# Designing a nanobody against bacterial 2-isopropylmalate synthase

The surface this nanobody covers on 2-isopropylmalate synthase has two parts: a helical patch and a set of strands with neighbouring loops. Of the nanobody's binding loops, CDR1 lies on the helices, while CDR2 and CDR3 reach both parts.

Target sequence: MTHRFTTTVELNGKTATGLRVPAEVIEAIGVGKKPPVRVTIGGHTYRSTVAVYSGDYMLPLSAINREAARVSAGDVVEVELEHDTAPRTVDVPDVLANALDARPGARAAFDALSYSKQLQRVLSVESAKQDETRQRRIQAIVDELSA

Starting nanobody: QVQLVESGGGLVQAGGSLRLSCAVSGRTLDVLAYGWFRQAPGKEREFVAGIDLIHDFTYVADSAKGRFTISRDNAKNSVYLQMDSLKPEDTALYYCAARTEEPTGDYPEPKDYNYWGQGTQVTVSS

Backbone model:
Amino acid sequence: MTHRFTTTVELNGKTATGLRVPAEVIEAIGVGKKPPVRVTIGGHTYRSTVAVYSGDYMLPLSAINREAARVSAGDVVEVELEHDTAPRTVDVPDVLANALDARPGARAAFDALSYSKQLQRVLSVESAKQDETRQRRIQAIVDELSA
Amino acid sequence: QVQLVESGGGLVQAGGSLRLSCAVSGRTLDVLAYGWFRQAPGKEREFVAGIDLIHDFTYVADSAKGRFTISRDNAKNSVYLQMDSLKPEDTALYYCAARTEEPTGDYPEPKDYNYWGQGTQVTVSS
Repeated sequence: MTHRFTTTVELNGKTATGLRVPAEVIEAIGVGKKPPVRVTIGGHTYRSTVAVYSGDYMLPLSAINREAARVSAGDVVEVELEHDTAPRTVDVPDVLANALDARPGARAAFDALSYSKQLQRVLSVESAKQDETRQRRIQAIVDELSA
Repeated sequence: QVQLVESGGGLVQAGGSLRLSCAVSGRTLDVLAYGWFRQAPGKEREFVAGIDLIHDFTYVADSAKGRFTISRDNAKNSVYLQMDSLKPEDTALYYCAARTEEPTGDYPEPKDYNYWGQGTQVTVSS
């Protein structure tokens, strides 16, 4: 079931953007207040989860997804939501996966982390701008999970 | 196991500014969100501002909107609260907090944060 609404791309803090979701849309989806969803804007679809902040329902809209959707903060956009029932998995970059596999027990410890904790570690590695920083972060993750 | 140490509190005149810092150590990659809370004498601890690392989202309580800004420096493992246009009503003990699990309710509350600093006092004189 596809749910449609219009909202403004809100700047949240200095760099974060989000989409305010009407309460009636959340009720219509009918799977709680934090549904996992597929979000479509400007022909671009991405996966996300509705967040609740001070009674407001929000969807994050990352810079990558903003660029792909060709939208900017302040734009009025039409949003399509669908309940996303597919299992959530983290795409582990090869450099981190290889390092985890090379240390006994590390990959199993990584797999035992919750989705959010796996994602946080992947984001830490992927956000590194320099190879030296990335390798340092990879090594720190592996050491942490091998201890 | 996450440790939080606040600093930057003090005495300031109304209309002034302060920047609070929260140094974070330990298993910092277990943290899903940080928050700043405050507690005035005789009042409940209340949410001031938060940053959700997984959703890349920040928000500020209505009482502080337009005046306070939360930010993070990943390289320094630090969270900041920039407080501008301070009012006497902002006088409180300010706490940095971290959450390492998803909230159990619909709305993040103090009970959803499982690591807390000792607090730093902010006093705003008229």

All structures and effects described here come from computation, not experiment. Numbering is sequential along each chain and follows no antibody scheme. Every change is made in the binder, and each trial is compared with the incumbent, the best design so far.

## CDR1 and the target helices

Problem 1. What do Leu32→Phe in CDR1 and Tyr107→Arg in CDR3 do together?

Solution. The variant is predicted to bind far worse and is dropped. Originally, Leu32 rests on target Ser116 and Lys117, and Tyr107 on target Tyr53 and Ser54. The variant cannot be placed reliably, so its contacts are unknown and neither change can be singled out.

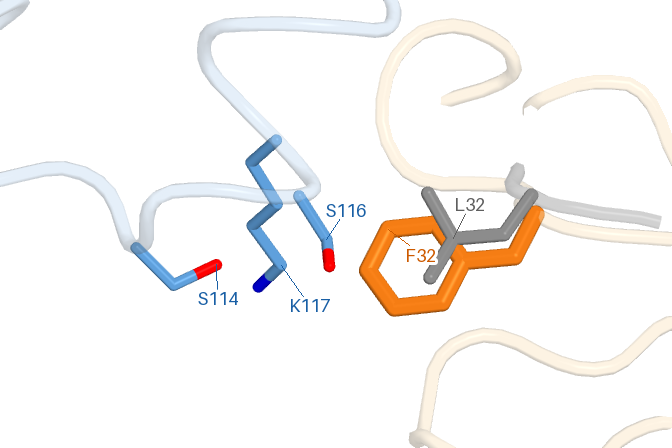
Leu32→Phe near target Ser116 and Lys117, with the old side chain gray, the new one orange and target residues blue. The close-ups each come from a single predicted structure, whose polar contacts are dashed; a bond that most other predictions lack is treated as absent in the text.

Problem 2. How does Leu29→Tyr in CDR1 fare with Leu53→Val and Thr58→Ala in CDR2?

Solution. Predicted binding is about the same, so the starting design stays. Tyr29 keeps leucine's contacts and adds target Glu144, while Val53 settles against target Gln120. Hydrogen bonds from Thr58 to target Asn12 and from Val31 to target Gln120 disappear, perhaps offsetting those gains.

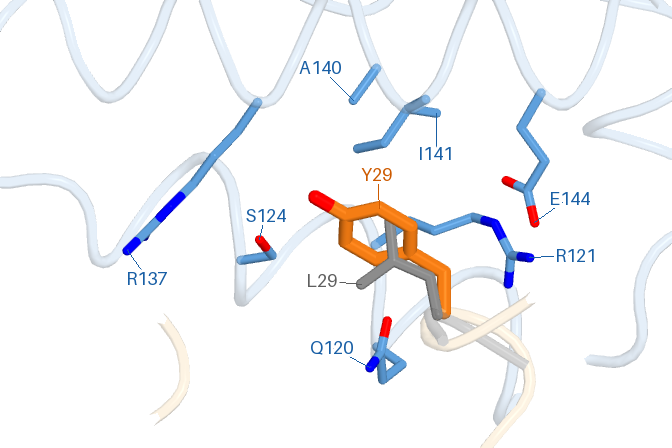
Leu29→Tyr near target Arg121, Ile141 and Glu144.

Problem 3. What follows from Asp30→Gln in CDR1 and Ile54→Ser in CDR2?

Solution. The pair underperforms in silico and is discarded. Gln30 trades a salt bridge with target Arg121 for a hydrogen bond to target Glu144. The small, polar Ser54 touches target Ser116 but gives up isoleucine's packing against target Leu119 and Gln120. Either loss could matter.

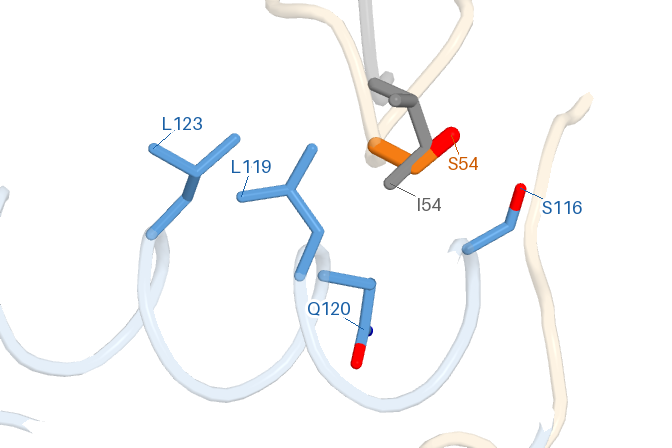
Ile54→Ser near target Ser116, Leu119 and Gln120.

Problem 4. What does Val31→Ile in CDR1 do alone?

Solution. It leaves predicted binding essentially unchanged, and valine stays. Both residues bond to target Gln120 through their backbone, which probably makes the extra methyl group unimportant.

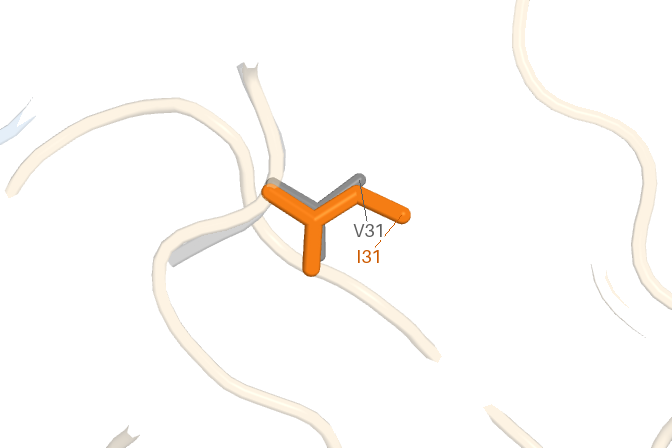
Val31→Ile, with no target residue close enough to draw.

Problem 5. How does Leu29→Phe fare with His55→Gln and Thr58→Ala in CDR2?

Solution. This design is predicted to bind better and becomes the incumbent. Phe29 retains target Arg121 and Ile141, and its broad ring also reaches target Ser124, Ala140 and Glu144. Gln55 stays against target Pro60 and adds a hydrogen bond to the backbone of target Thr49. Together these gains seem to outweigh Thr58's lost bonds to target Asn12.

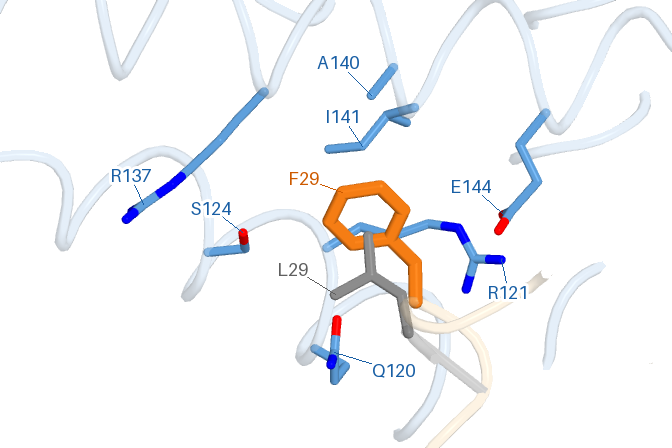
Leu29→Phe near target Arg121, Ser124, Ala140, Ile141 and Glu144.

Problem 6. What does Val31→Ile do in this new background?

Solution. The variant performs on a par with the incumbent in silico and is not kept. Again, the position's only contact is its backbone bond to target Gln120.

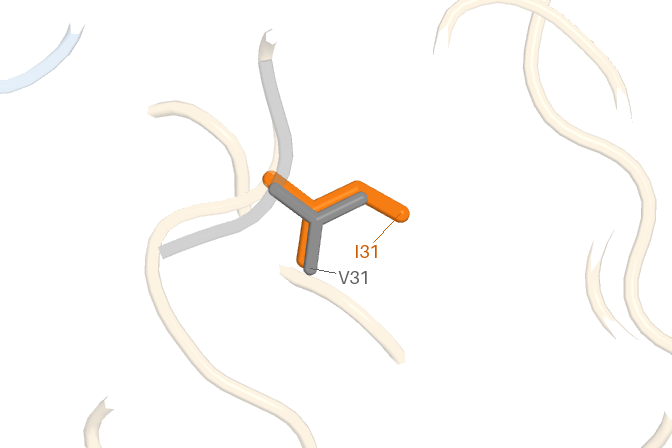
Val31→Ile, with no target residue within drawing range.

## Around the target's Tyr53

Problem 7. What is the effect of Pro108→Thr in CDR3?

Solution. The change is predicted to boost binding and is carried forward. Both residues lean on target Tyr53, but their neighbours shift. Binder Asp106 exchanges its salt bridge with target Lys33 for contact with target Tyr53 and a bond to the backbone of target Ser54. The backbone bond to target Lys34 passes from binder Gly105 to Pro103. Removing proline's rigid ring may let the loop settle differently.

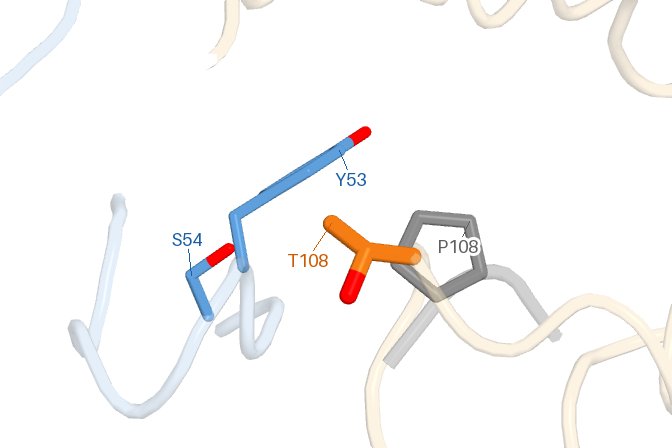
Pro108→Thr beside target Tyr53 and Ser54.

Problem 8. How does Asp30→Trp fare with Asp52→Met in CDR2?

Solution. The combination is predicted to bind worse and is set aside. Trp30 lies against target Arg121 and bonds to target Glu144, but the salt bridge is gone and binder Phe29 loses its packing on that arginine. Met52's new contacts with target Ala51 and Tyr53 apparently do not compensate.

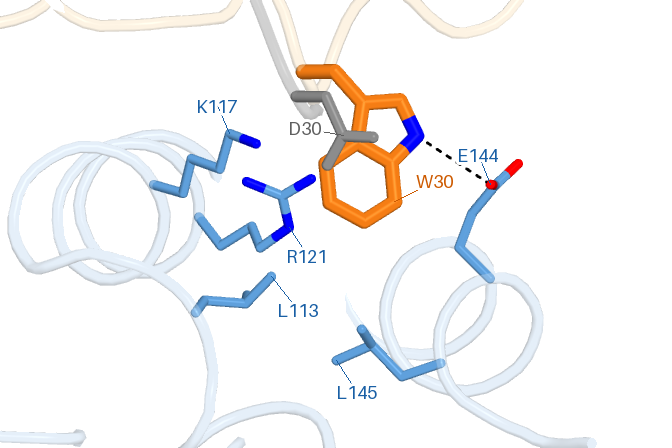
Asp30→Trp near target Lys117, Arg121 and Glu144.

Problem 9. What happens with Phe29→His and, in CDR2, Tyr59→Asn?

Solution. Together they are predicted to diminish binding, so neither stays. The smaller, more polar His29 ring no longer reaches target Ser124. Asn59 touches target Asn12 and Tyr53 but lacks tyrosine's hydrogen bond to target Asp56. Shorter reach at either position may be responsible.

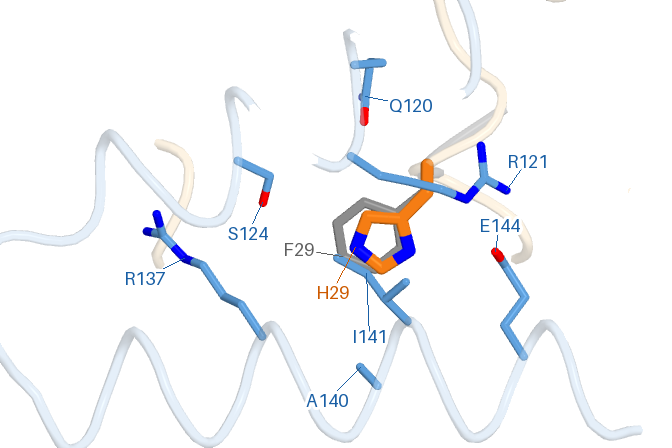
Phe29→His near target Arg121, Ser124 and Ile141.

Problem 10. How does Thr108→Tyr compare with the incumbent?

Solution. It underperforms in silico, and threonine remains. Tyrosine still touches only target Tyr53, while binder Phe57, Tyr59 and Tyr107 lose interactions with target Met58, Asp56 and Val52, respectively. The bulky ring may displace its neighbours.

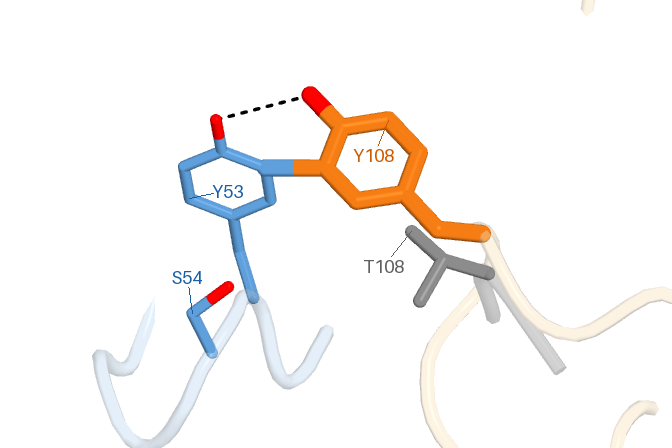
Thr108→Tyr beside target Tyr53 and Ser54.

Problem 11. What do Thr104→Lys and Tyr107→Asn do in CDR3?

Solution. The pair outperforms the incumbent in silico, and both changes are kept. Asn107 gives up packing on target Ala51 and Val52 but preserves the backbone pairing with that valine, and adds hydrogen bonds to target Lys34 and Tyr53. Position 104 only grazes target Lys34 before and after. The amide's bonds are a plausible explanation, although neither change is tested alone.

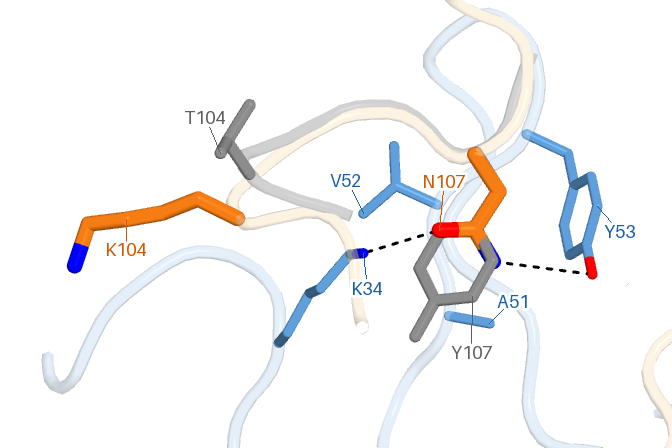
Tyr107→Asn and Thr104→Lys near target Lys34, Val52 and Tyr53.

## CDR1 along the target's Lys117, Gln120 and Arg121

Problem 12. What is the effect of Leu32→Pro?

Solution. Proline is predicted to diminish binding, so leucine stays. Contact moves from target Ser116 and Lys117 to target Gln120, and binder Thr28 and Phe29 lose their backbone bonds to the helix. Proline's restricted backbone probably reshapes CDR1.

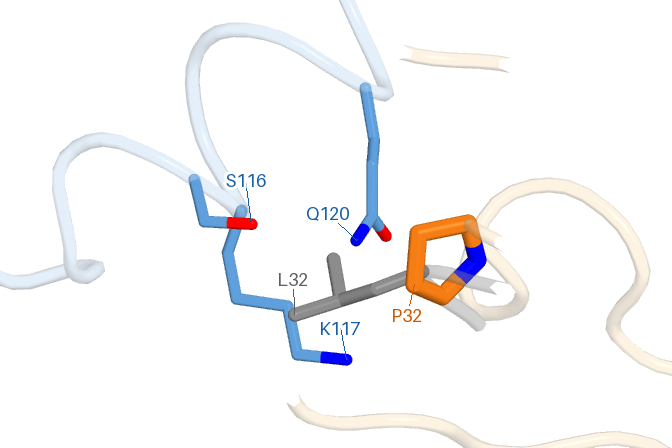
Leu32→Pro near target Ser116, Lys117 and Gln120.

Problem 13. How do Phe29→Leu, Asp30→Glu and Asn107→Ser fare together?

Solution. The variant is predicted to bind worse and is dropped. Leu29 falls short of target Ser124 and Ala140, and Ser107 lacks the hydrogen bonds to target Lys34 and Tyr53. Two CDR1 backbone bonds to target Gln120 also vanish. Glu30 adds a salt bridge with target Lys117, seemingly too little to make up the difference.

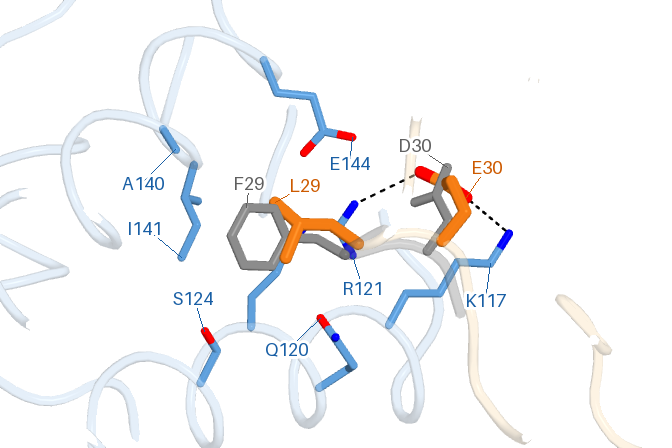
Phe29→Leu and Asp30→Glu near target Lys117, Arg121 and Glu144.

Problem 14. What follows from Phe29→Asp with Leu53→Val?

Solution. This pair underperforms in silico, leaving the incumbent in place. Asp29 loses contact with target Ser124, Ala140 and Ile141 and puts a negative charge near target Glu144. Binder position 53 hardly meets the target either way, so aspartate is the likelier cause.

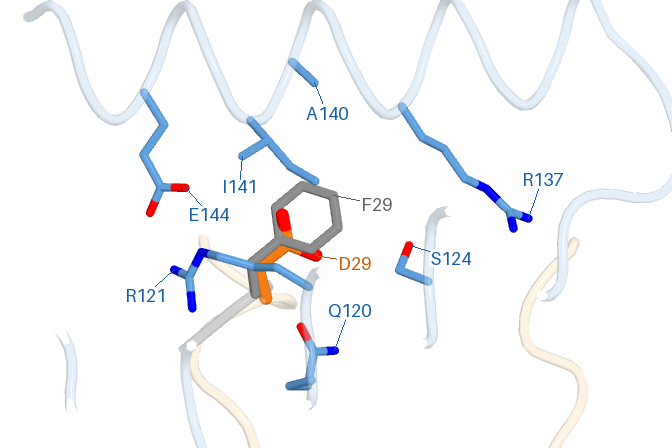
Phe29→Asp near target Arg121, Ile141 and Glu144.

Problem 15. What happens with Phe29→Met, Thr108→Asn and, in CDR2, Phe57→Leu?

Solution. These changes are predicted to diminish binding, and none is kept. Met29 misses target Ser124. Leu57 retains target Pro60 but loses target Thr17, Tyr53 and Met58, which the aromatic ring spans. Asn108 gains a hydrogen bond to target Ser54, though the lost packing may count for more.

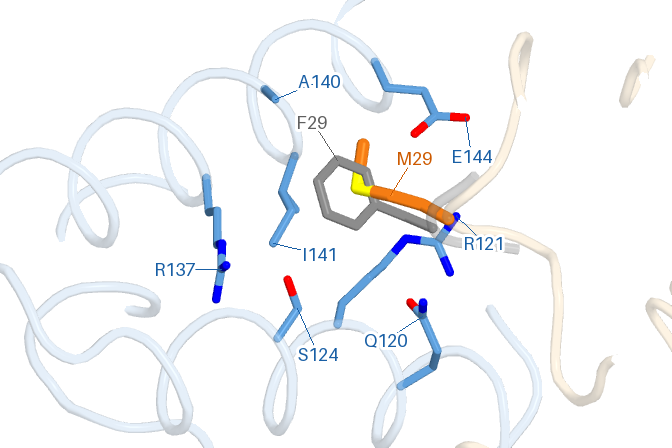
Phe29→Met near target Arg121, Ser124 and Ile141.

## CDR2 and CDR3 near the target's Tyr53 and Lys34

Problem 16. What does Asp52→Tyr do alone?

Solution. The design is predicted to bind worse, so aspartate stays. Either residue only brushes target Tyr53, and binder Gln55 even gains a hydrogen bond to target Ser48. The contacts do not explain this result.

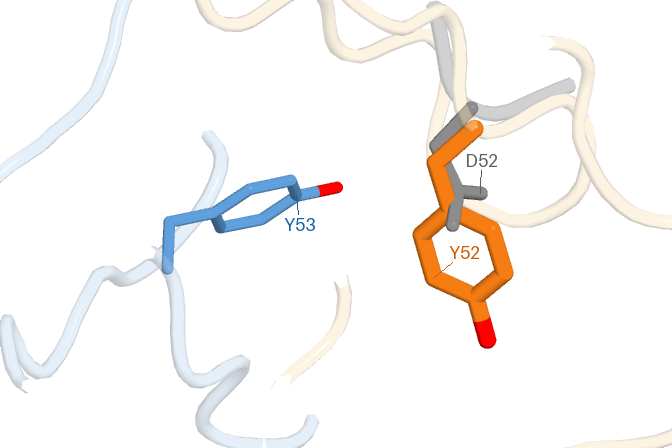
Asp52→Tyr near target Tyr53.

Problem 17. How does Gly105→Gln in CDR3 fare?

Solution. Predicted binding holds about level, and glycine remains. The bond to target Lys34 uses the binder's backbone and survives, while the added side chain finds no partner.

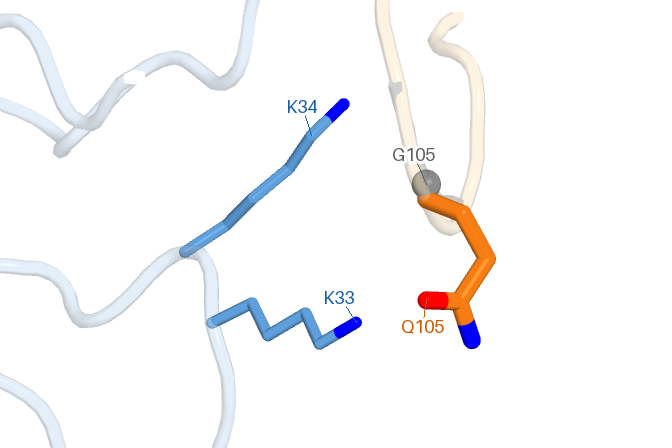
Gly105→Gln near target Lys33 and Lys34.

## The whole interface

The best design comes from trial 11 and carries Leu29→Phe, His55→Gln, Thr58→Ala, Thr104→Lys, Tyr107→Asn and Pro108→Thr. It is predicted to bind far better than the start, with a confidently modelled interface.

Final nanobody: QVQLVESGGGLVQAGGSLRLSCAVSGRTFDVLAYGWFRQAPGKEREFVAGIDLIQDFAYVADSAKGRFTISRDNAKNSVYLQMDSLKPEDTALYYCAARTEEPKGDNTEPKDYNYWGQGTQVTVSS

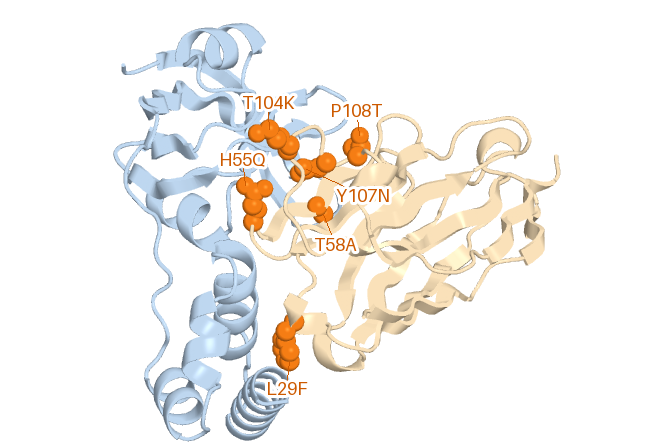
The final complex, with the target pale blue, the binder pale orange and side chains that differ from the start as orange spheres.

On the helices, the predictions favor phenylalanine at binder position 29, spanning target Arg121, Ser124, Ala140, Ile141 and Glu144. Beside it they favor aspartate at 30 to pair with target Arg121, and aliphatic side chains at 32 and 54. CDR1's backbone bonds to target Gln120 and Arg121 appear worth preserving.

On the strands, they favor aromatic residues at binder positions 57 and 59 around target Tyr53, hydrogen-bonding amides at 55 and 107, and threonine at 108. Only that threonine's benefit is isolated, and most other preferences are inferred from combined changes.

The predictions argue against proline at binder position 32, tyrosine at 52 or 108, and Phe32 combined with Arg107. More tentatively, they disfavor negative charge at 29 and loss of the charge at 30. Enlarging positions 31 and 105, which meet the target through their backbones, brings no predicted gain in the variants tried.